# Design review: a nanobody against a thiol:disulfide interchange protein

The target is the thiol:disulfide interchange protein of Undibacterium terreum.

Target sequence: MLCAGIVALQANLAFAVETGSLAPDFSLQGIAHPLQLSDFKGKVVYLDFWASWCGPCKQSFPWMNDLQAKYGPQGFKVIAVNVDTNAEEWKKFLEKVPARFDIALDPQGTVASQYKVKAMPTSLIIGSDGKVLVEHQGFNERTRSRSEKILSSLFGDKQ

Starting nanobody, numbered sequentially rather than by an antibody scheme: EVQLVESGGGQVETGGSLRLSCQASGSISSIIYMAWFRQRPGKEREFVATIYSVDGYTTYGSSVKGRFTISRDNAKSTVYLQMNSLKPEDTAVYYCYARLSPGDSWGQGTQVTVSS

Predicted structure:
């Protein structure tokens, strides 16, 4: 009686991040504490991928500070994932551009690759059920306005 | 609550066109976006297209981009999917979807069959 051992090869599947799909979970070190995305289920999450060399990030960070202050008490969370390989680069950026939200560190780019990030910044709004509501590449007046209107609608502001 | 009623499915030859319609009723002011999904035989339900209520921004799945167009008529509370250059691979049940957050609503689906 031949017992053939079956070695199952598990392919690593890259999840496509599309509107309506579950946001891929991750666990990263943060500058203040470890961060796992799934710990924020029940909250609306603004997930931002950024780097110290990202010009538009200088404009998006003050805006994200305002969002965190405005909607945080209602169950909103900004998580900004940094992709710099050298920690001195994001430290210098943050000295000049304060962040009043959580920062996660992705120096190997593993989570950014999992999210198929192709431009900086890339941002997503993730609903309280963990599903992506919208994804934006870049930061400009249109992406800012759309994000504000979606958040306003979610948290009950009149539009 | 939001109710969704699809129409426009049917049989068409390869290369042909169909237009699906989805009329929304109920708490339609709560809708963040409407979308089309499809389920091909033996496959999981997959994203087709989205249109956002706030500004009409649209996104498309890679397999339909350039061939399908999502649009809306706000006066009729109706979203459309114009499907051009249809292929046998587009044969599926097409579902209208509305996202409210929290919560969502699905239509019952409409069959599209693309024959060779």
């Amino acid at each position: 009686m031949l017992c053939a051992g079956i070695v199952a090869l598990q392919a690593n599947l890259a999840f496509a991040v599309e509107t309506g799909s579950l946001a891929p979970d991750f666990s990263l070190q943060g500058i203040a504490h470890p961060l796992q995305l799934s710990d924020f289920k029940g909250k609306v999450v603004y997930l931002d991928f950024w780097a110290s060399w990202c010009g538009p990030c200088k404009q998006s960070f003050p805006w994200m500070n305002d969002l965190q202050a405005k909607y945080g008490p209602q169950g909103f969370k900004v998580i900004a994932v940094n992709v710099d390989t050298n920690a001195e680069e994001w430290k210098k950026f943050l000295e000049k551009v304060p962040a009043r939200f959580d920062i996660a560190l992705d120096p190997q780019g593993t989570v950014a690759s999992q999210y198929k990030v192709k431009a900086m910044p890339t941002s997503l709004i993730i609903g309280s059920d963990g599903k992506v509501l919208v994804e934006h590449q870049g930061f400009n007046e249109r992406t800012r306005s759309r994000s504000e209107k979606i958040l306003s609608s979610l948290f009950g502001d009149k539009q | 609550e939001v109710q969704l009623v699809e129409s426009g499915g049917g049989q068409v030859e390869t290369g042909g066109s169909l237009r699906l319609s989805c009329q929304a009723s109920g708490s339609i002011s709560s809708i963040i976006y409407m979308a089309w999904f499809r389920q091909r035989p033996g496959k999981e339900r997959e994203f087709v297209a989205t249109i956002y209520s706030v500004d009409g921004y649209t996104t498309y799945g890679s397999s339909v981009k350039g061939r399908f167009t999502i649009s809306r008529d706000n006066a009729k509370s109706t979203v459309y999917l114009q499907m051009n250059s249809l292929k046998p691979e587009d044969t599926a049940v097409y579902y209208c979807y509305a996202r409210l957050s929290p919560g969502d609503s699905w239509g019952q689906g409409t069959q599209v069959t693309v024959s060779s």

All structures and binding outcomes here are computed predictions, and none has been measured.

## Step 1: D55E

The first replacement lengthens the binder's D55, in CDR2, which rests against the target's R146 and forms a salt bridge with it. The way I see it, D55E is a large loss for predicted binding. The nanobody no longer docks convincingly. Since the charge is unchanged, the pairing probably depends on aspartate's shorter reach.

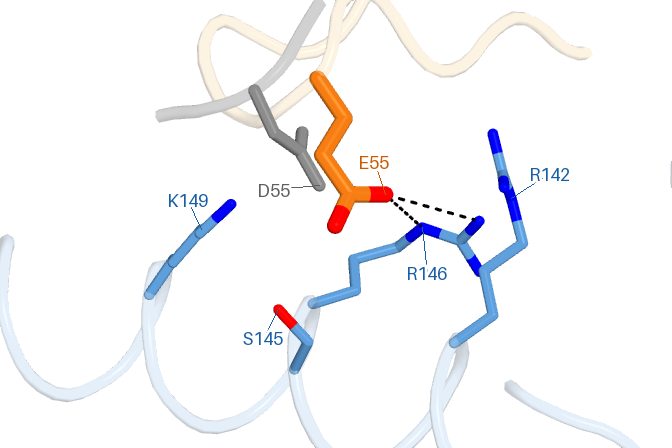
D55E near R142, S145, R146 and K149, with the old side chain gray, the new one orange and target residues blue. In every panel, a dashed line is a polar contact in that particular model; the text counts only contacts that most of the models share.

## Step 2: Y33W

In CDR1, tryptophan replaces the binder's Y33, which lies against the target's T19 and L133. The Y33W substitution sharply reduces predicted affinity for the target. No reliable pose emerges, perhaps because there is too little room for the larger double ring.

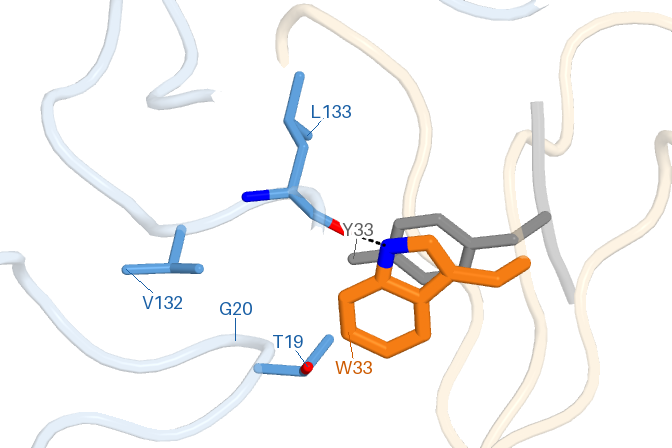
Y33W beside target residues T19, G20, V132 and L133.

## Step 3: Y57E

The binder's Y57, a CDR2 residue that leans on the target's R146, becomes glutamate. Computationally, the binder carrying Y57E binds far less favorably than the best design so far. Its placement is uncertain. Glutamate could in principle pair with arginine, but it seems a poor substitute for a flat ring that can lie along that side chain.

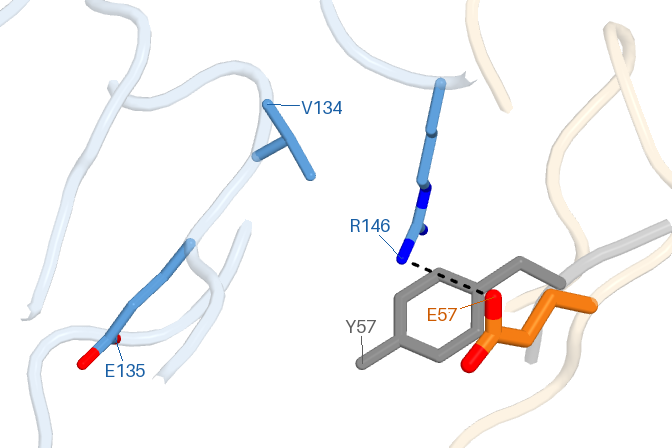
Y57E with target residues V134, E135 and R146.

## Step 4: R99H

Histidine replaces the binder's R99, in CDR3, which forms a salt bridge with the target's D129 and touches its L133. I read R99H as a heavy loss for modelled binding. The complex has no well-defined arrangement. Histidine is shorter and mostly uncharged, so it probably cannot keep the link to D129 that supports this pose.

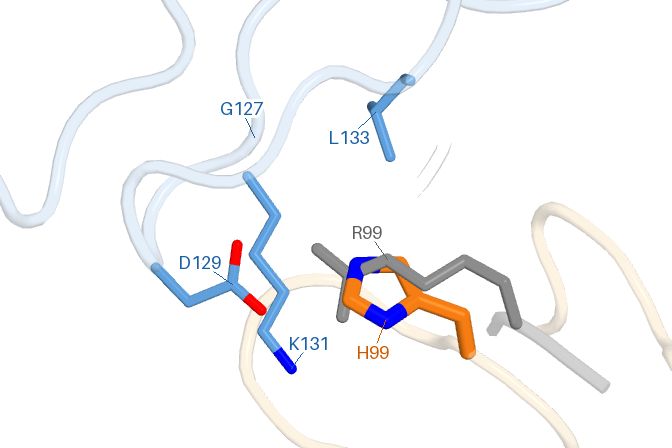
R99H with target residues G127, D129, K131 and L133.

## Step 5: S101I

The binder's S101, in CDR3, only grazes the target's G127, S128, L133 and L154, and here becomes isoleucine. The S101I substitution is predicted to reduce affinity. I101 settles against the target's S153 and L154. That contact evidently does not pay, possibly because a branched, nonpolar side chain suits the nearby polar loop poorly.

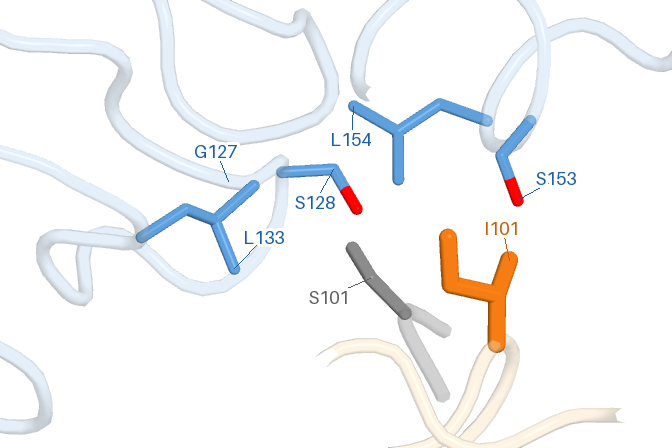
S101I among target residues G127, S128, L133, S153 and L154.

## Step 6: Y57A

This replacement removes the ring that the binder's Y57 holds against the target's R146. Computationally, the Y57A binder fares much worse than the best design so far. It cannot be placed with confidence. Alanine adds neither charge nor bulk, which suggests that losing the tyrosine contact is enough to do the damage.

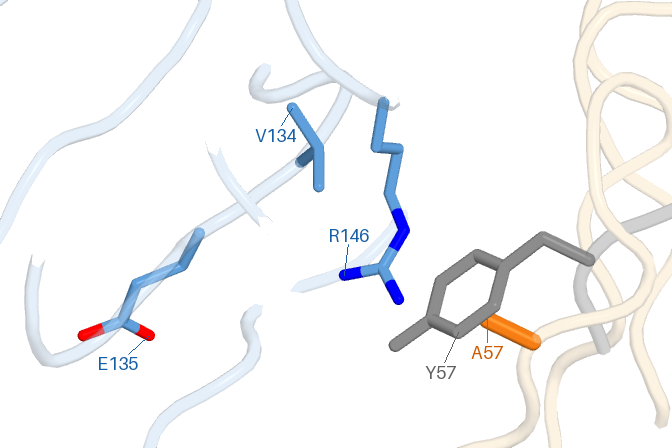
Y57A near target residues V134, E135 and R146.

## Step 7: Y52W

Tryptophan replaces the binder's Y52, in CDR2. The tyrosine hydrogen-bonds to the target's T19 and L133 backbone while nestling against L133, V134 and I150. As I see it, Y52W is a major loss for predicted binding. No dependable docking results. Tryptophan remains aromatic, but its wider ring and missing hydroxyl probably spoil a close fit.

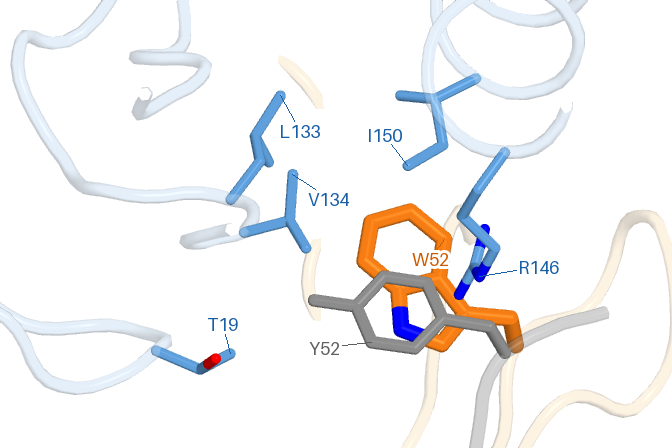
Y52W with target residues T19, L133, V134, R146 and I150.

## Step 8: Y52I

The binder's Y52, with its hydrogen bonds to the target's T19 and L133 backbone, now becomes isoleucine. The Y52I substitution greatly reduces expected affinity. The pose is again unresolved. With both a larger and a smaller hydrophobic residue failing, the site appears to need tyrosine's particular shape, its hydroxyl, or both.

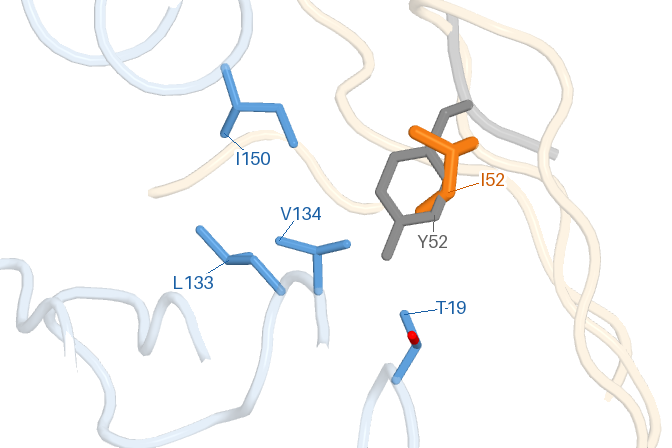
Y52I with target residues T19, L133, V134 and I150.

## Step 9: I32P

Proline replaces the binder's I32, in CDR1, which sits against I150 and L154 on a target helix. In the computed comparison, the binder carrying I32P falls far behind the best design so far. No clear binding mode remains. Proline offers less hydrophobic reach and constrains the backbone, and either effect could unsettle the loop.

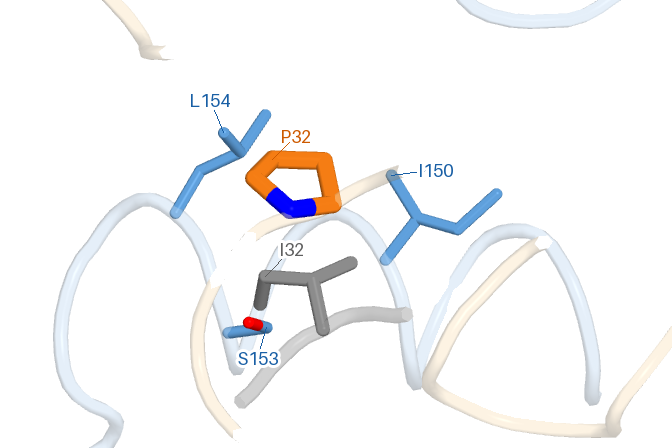
I32P beside target residues I150, S153 and L154.

## Step 10: R99D

This replacement reverses the charge of the binder's R99, which pairs with the target's D129 and contacts its L133. To my eye, R99D is a non-event for predicted binding strength, and it is not kept.

The nanobody adopts a different pose, however, with D99 forming a salt bridge to the target's K77. The similar result probably reflects this alternative docking, so it does not show that the original interface can spare R99.

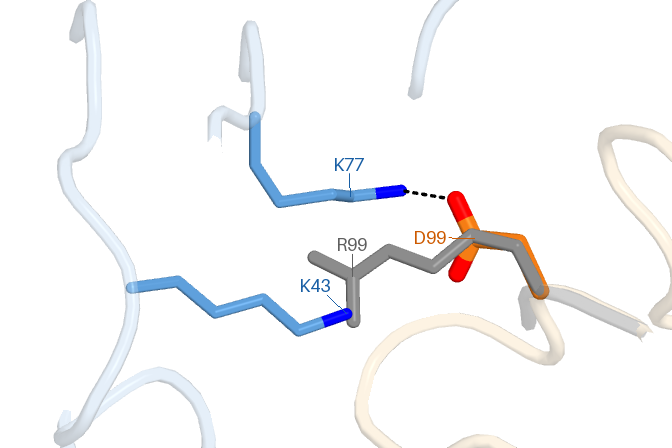
R99D near target residues K43 and K77, with the old binder laid onto the new pose.

## Step 11: L100K

Lysine replaces the binder's L100, a CDR3 residue with no consistent target contact. The L100K substitution enhances predicted affinity, and the variant becomes the best design so far.

K100 only brushes the target's L133, so direct contacts do not explain the gain. A polar residue may suit this spot better, or it may shift how the loop sits.

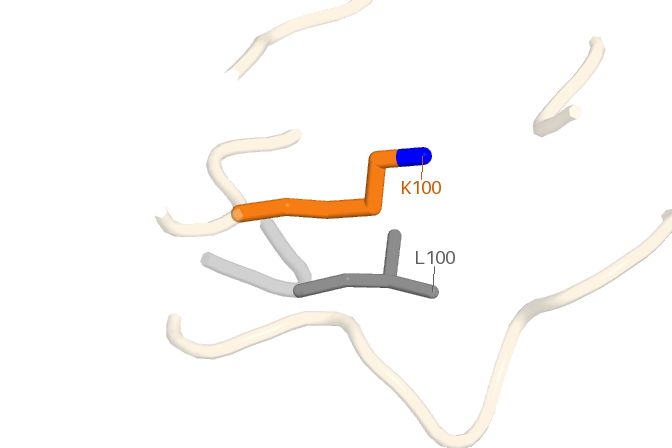
L100K, with no target residue close enough to be drawn.

## Step 12: D55S

With L100K in place, serine replaces the binder's D55, the salt-bridge partner of the target's R146. Computationally, the binder carrying D55S binds much less favorably than the best design so far. It finds no trustworthy pose. Taken with D55E, this suggests that the position needs both a negative charge and aspartate's length.

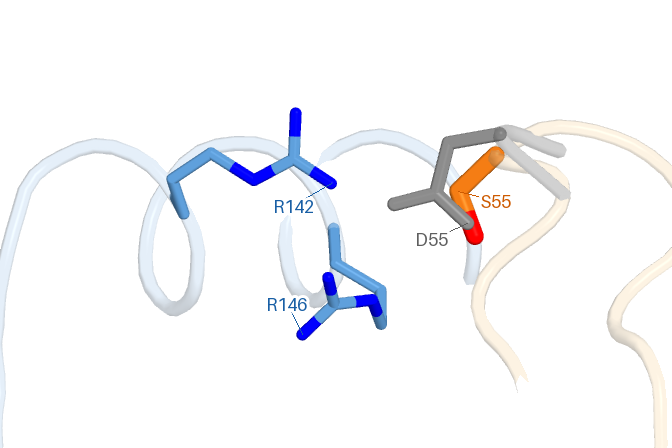
D55S near target residues R142 and R146, with the variant laid onto the earlier design's pose.

## Step 13: Y57R

Arginine replaces the binder's Y57 where it meets the target's R146. In my reading, Y57R is a steep loss for modelled binding. The docking becomes indeterminate. Repulsion between the arginines may contribute, but the missing ring is the simplest explanation shared by the acidic, small and basic replacements.

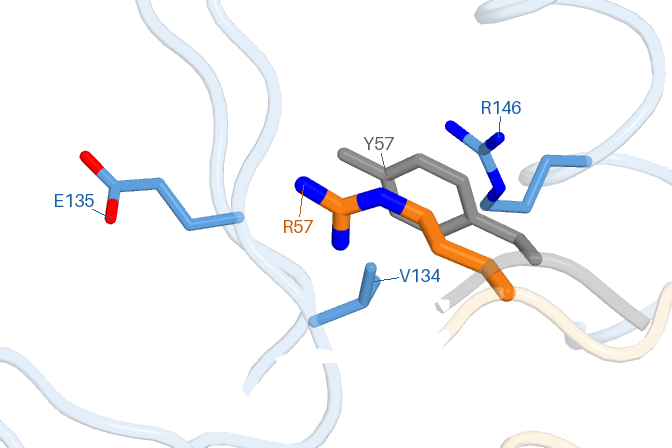
Y57R beside target residues V134, E135 and R146.

## Step 14: S101E

Glutamate replaces the binder's S101, which in the L100K design rests on the target's L133. The S101E substitution strongly enhances predicted affinity, making L100K/S101E the best design so far.

E101 lies against the target's V44, G127, S128 and L154 and hydrogen-bonds to both the side chain and backbone of S128. Glutamate probably succeeds by combining a stem that can pack with a polar tip, which isoleucine lacks. The target's D129 puts another negative charge close by, but the new contacts appear to outweigh any repulsion.

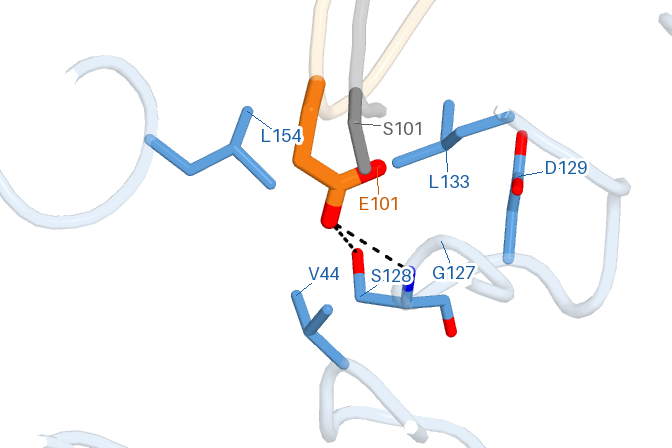
S101E among target residues V44, G127, S128, D129, L133 and L154.

## Step 15: Y33S

Serine replaces the binder's Y33, which at this stage touches the target's T19 and L133 and hydrogen-bonds to its G20 backbone. Computationally, the binder carrying Y33S binds more favorably than the best design so far, and the replacement is kept.

S33 hydrogen-bonds to the target's T19. Elsewhere, the binder's Y97 gains contact with the target's T19 and G20, and its R99 gains a hydrogen bond to the target's K131 backbone, while its Y52 loses touch with the target's I150. A smaller residue may let its neighbors settle closer, which would also fit the result for bulky tryptophan.

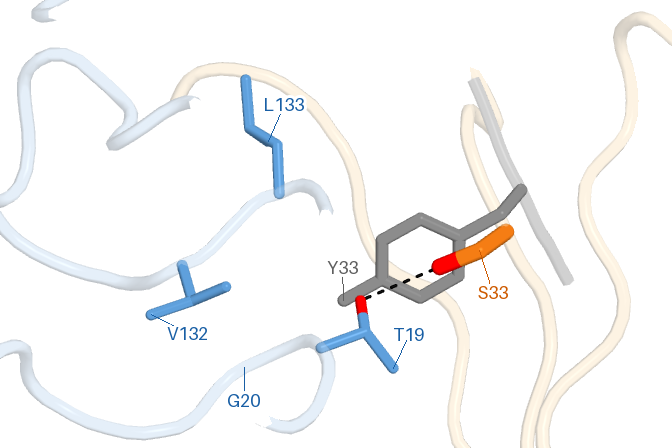
Y33S with target residues T19, G20, V132 and L133.

## The resulting design

The best design overall carries Y33S/L100K/S101E. It is predicted to bind far better than the starting nanobody, and its interface is modelled with confidence.

Final sequence: EVQLVESGGGQVETGGSLRLSCQASGSISSIISMAWFRQRPGKEREFVATIYSVDGYTTYGSSVKGRFTISRDNAKSTVYLQMNSLKPEDTAVYYCYARKEPGDSWGQGTQVTVSS

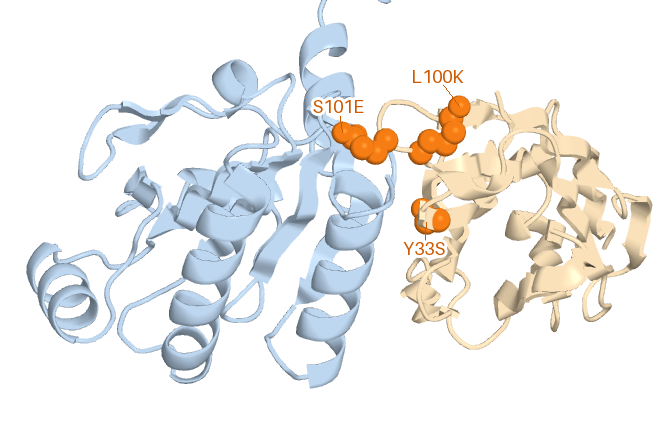
The whole final complex, with the target pale blue, the binder pale orange and the Y33S/L100K/S101E side chains as orange spheres.

## What this target wants from a binder

The predictions favor covering a hydrophobic patch around the target's L133, V134 and I150, with polar contacts at its edges. The binder's I32, Y52 and V54 supply that cover, and Y52 adds a hydrogen bond to the L133 backbone. Facing the target's R146, they favor a short acid at binder position 55 and a tyrosine ring at 57.

In CDR3, the modelled pose favors arginine at 99 to pair with the target's D129, and glutamate at 101 to reach its S128. Lysine is preferred to leucine at binder position 100, for unclear reasons. In CDR1, a small polar residue at 33 suits the target's T19. The binder's F47 also touches the target's E18, and its D104 pairs with the target's K131, though no replacement tests either contact.

The predictions argue against proline at binder position 32, extra bulk at 33, histidine at 99, isoleucine at 101, and every replacement tried at 52, 55 and 57, even conservative ones. Reversing the charge at 99 also calls for caution, because similar predicted affinity there conceals a different pose.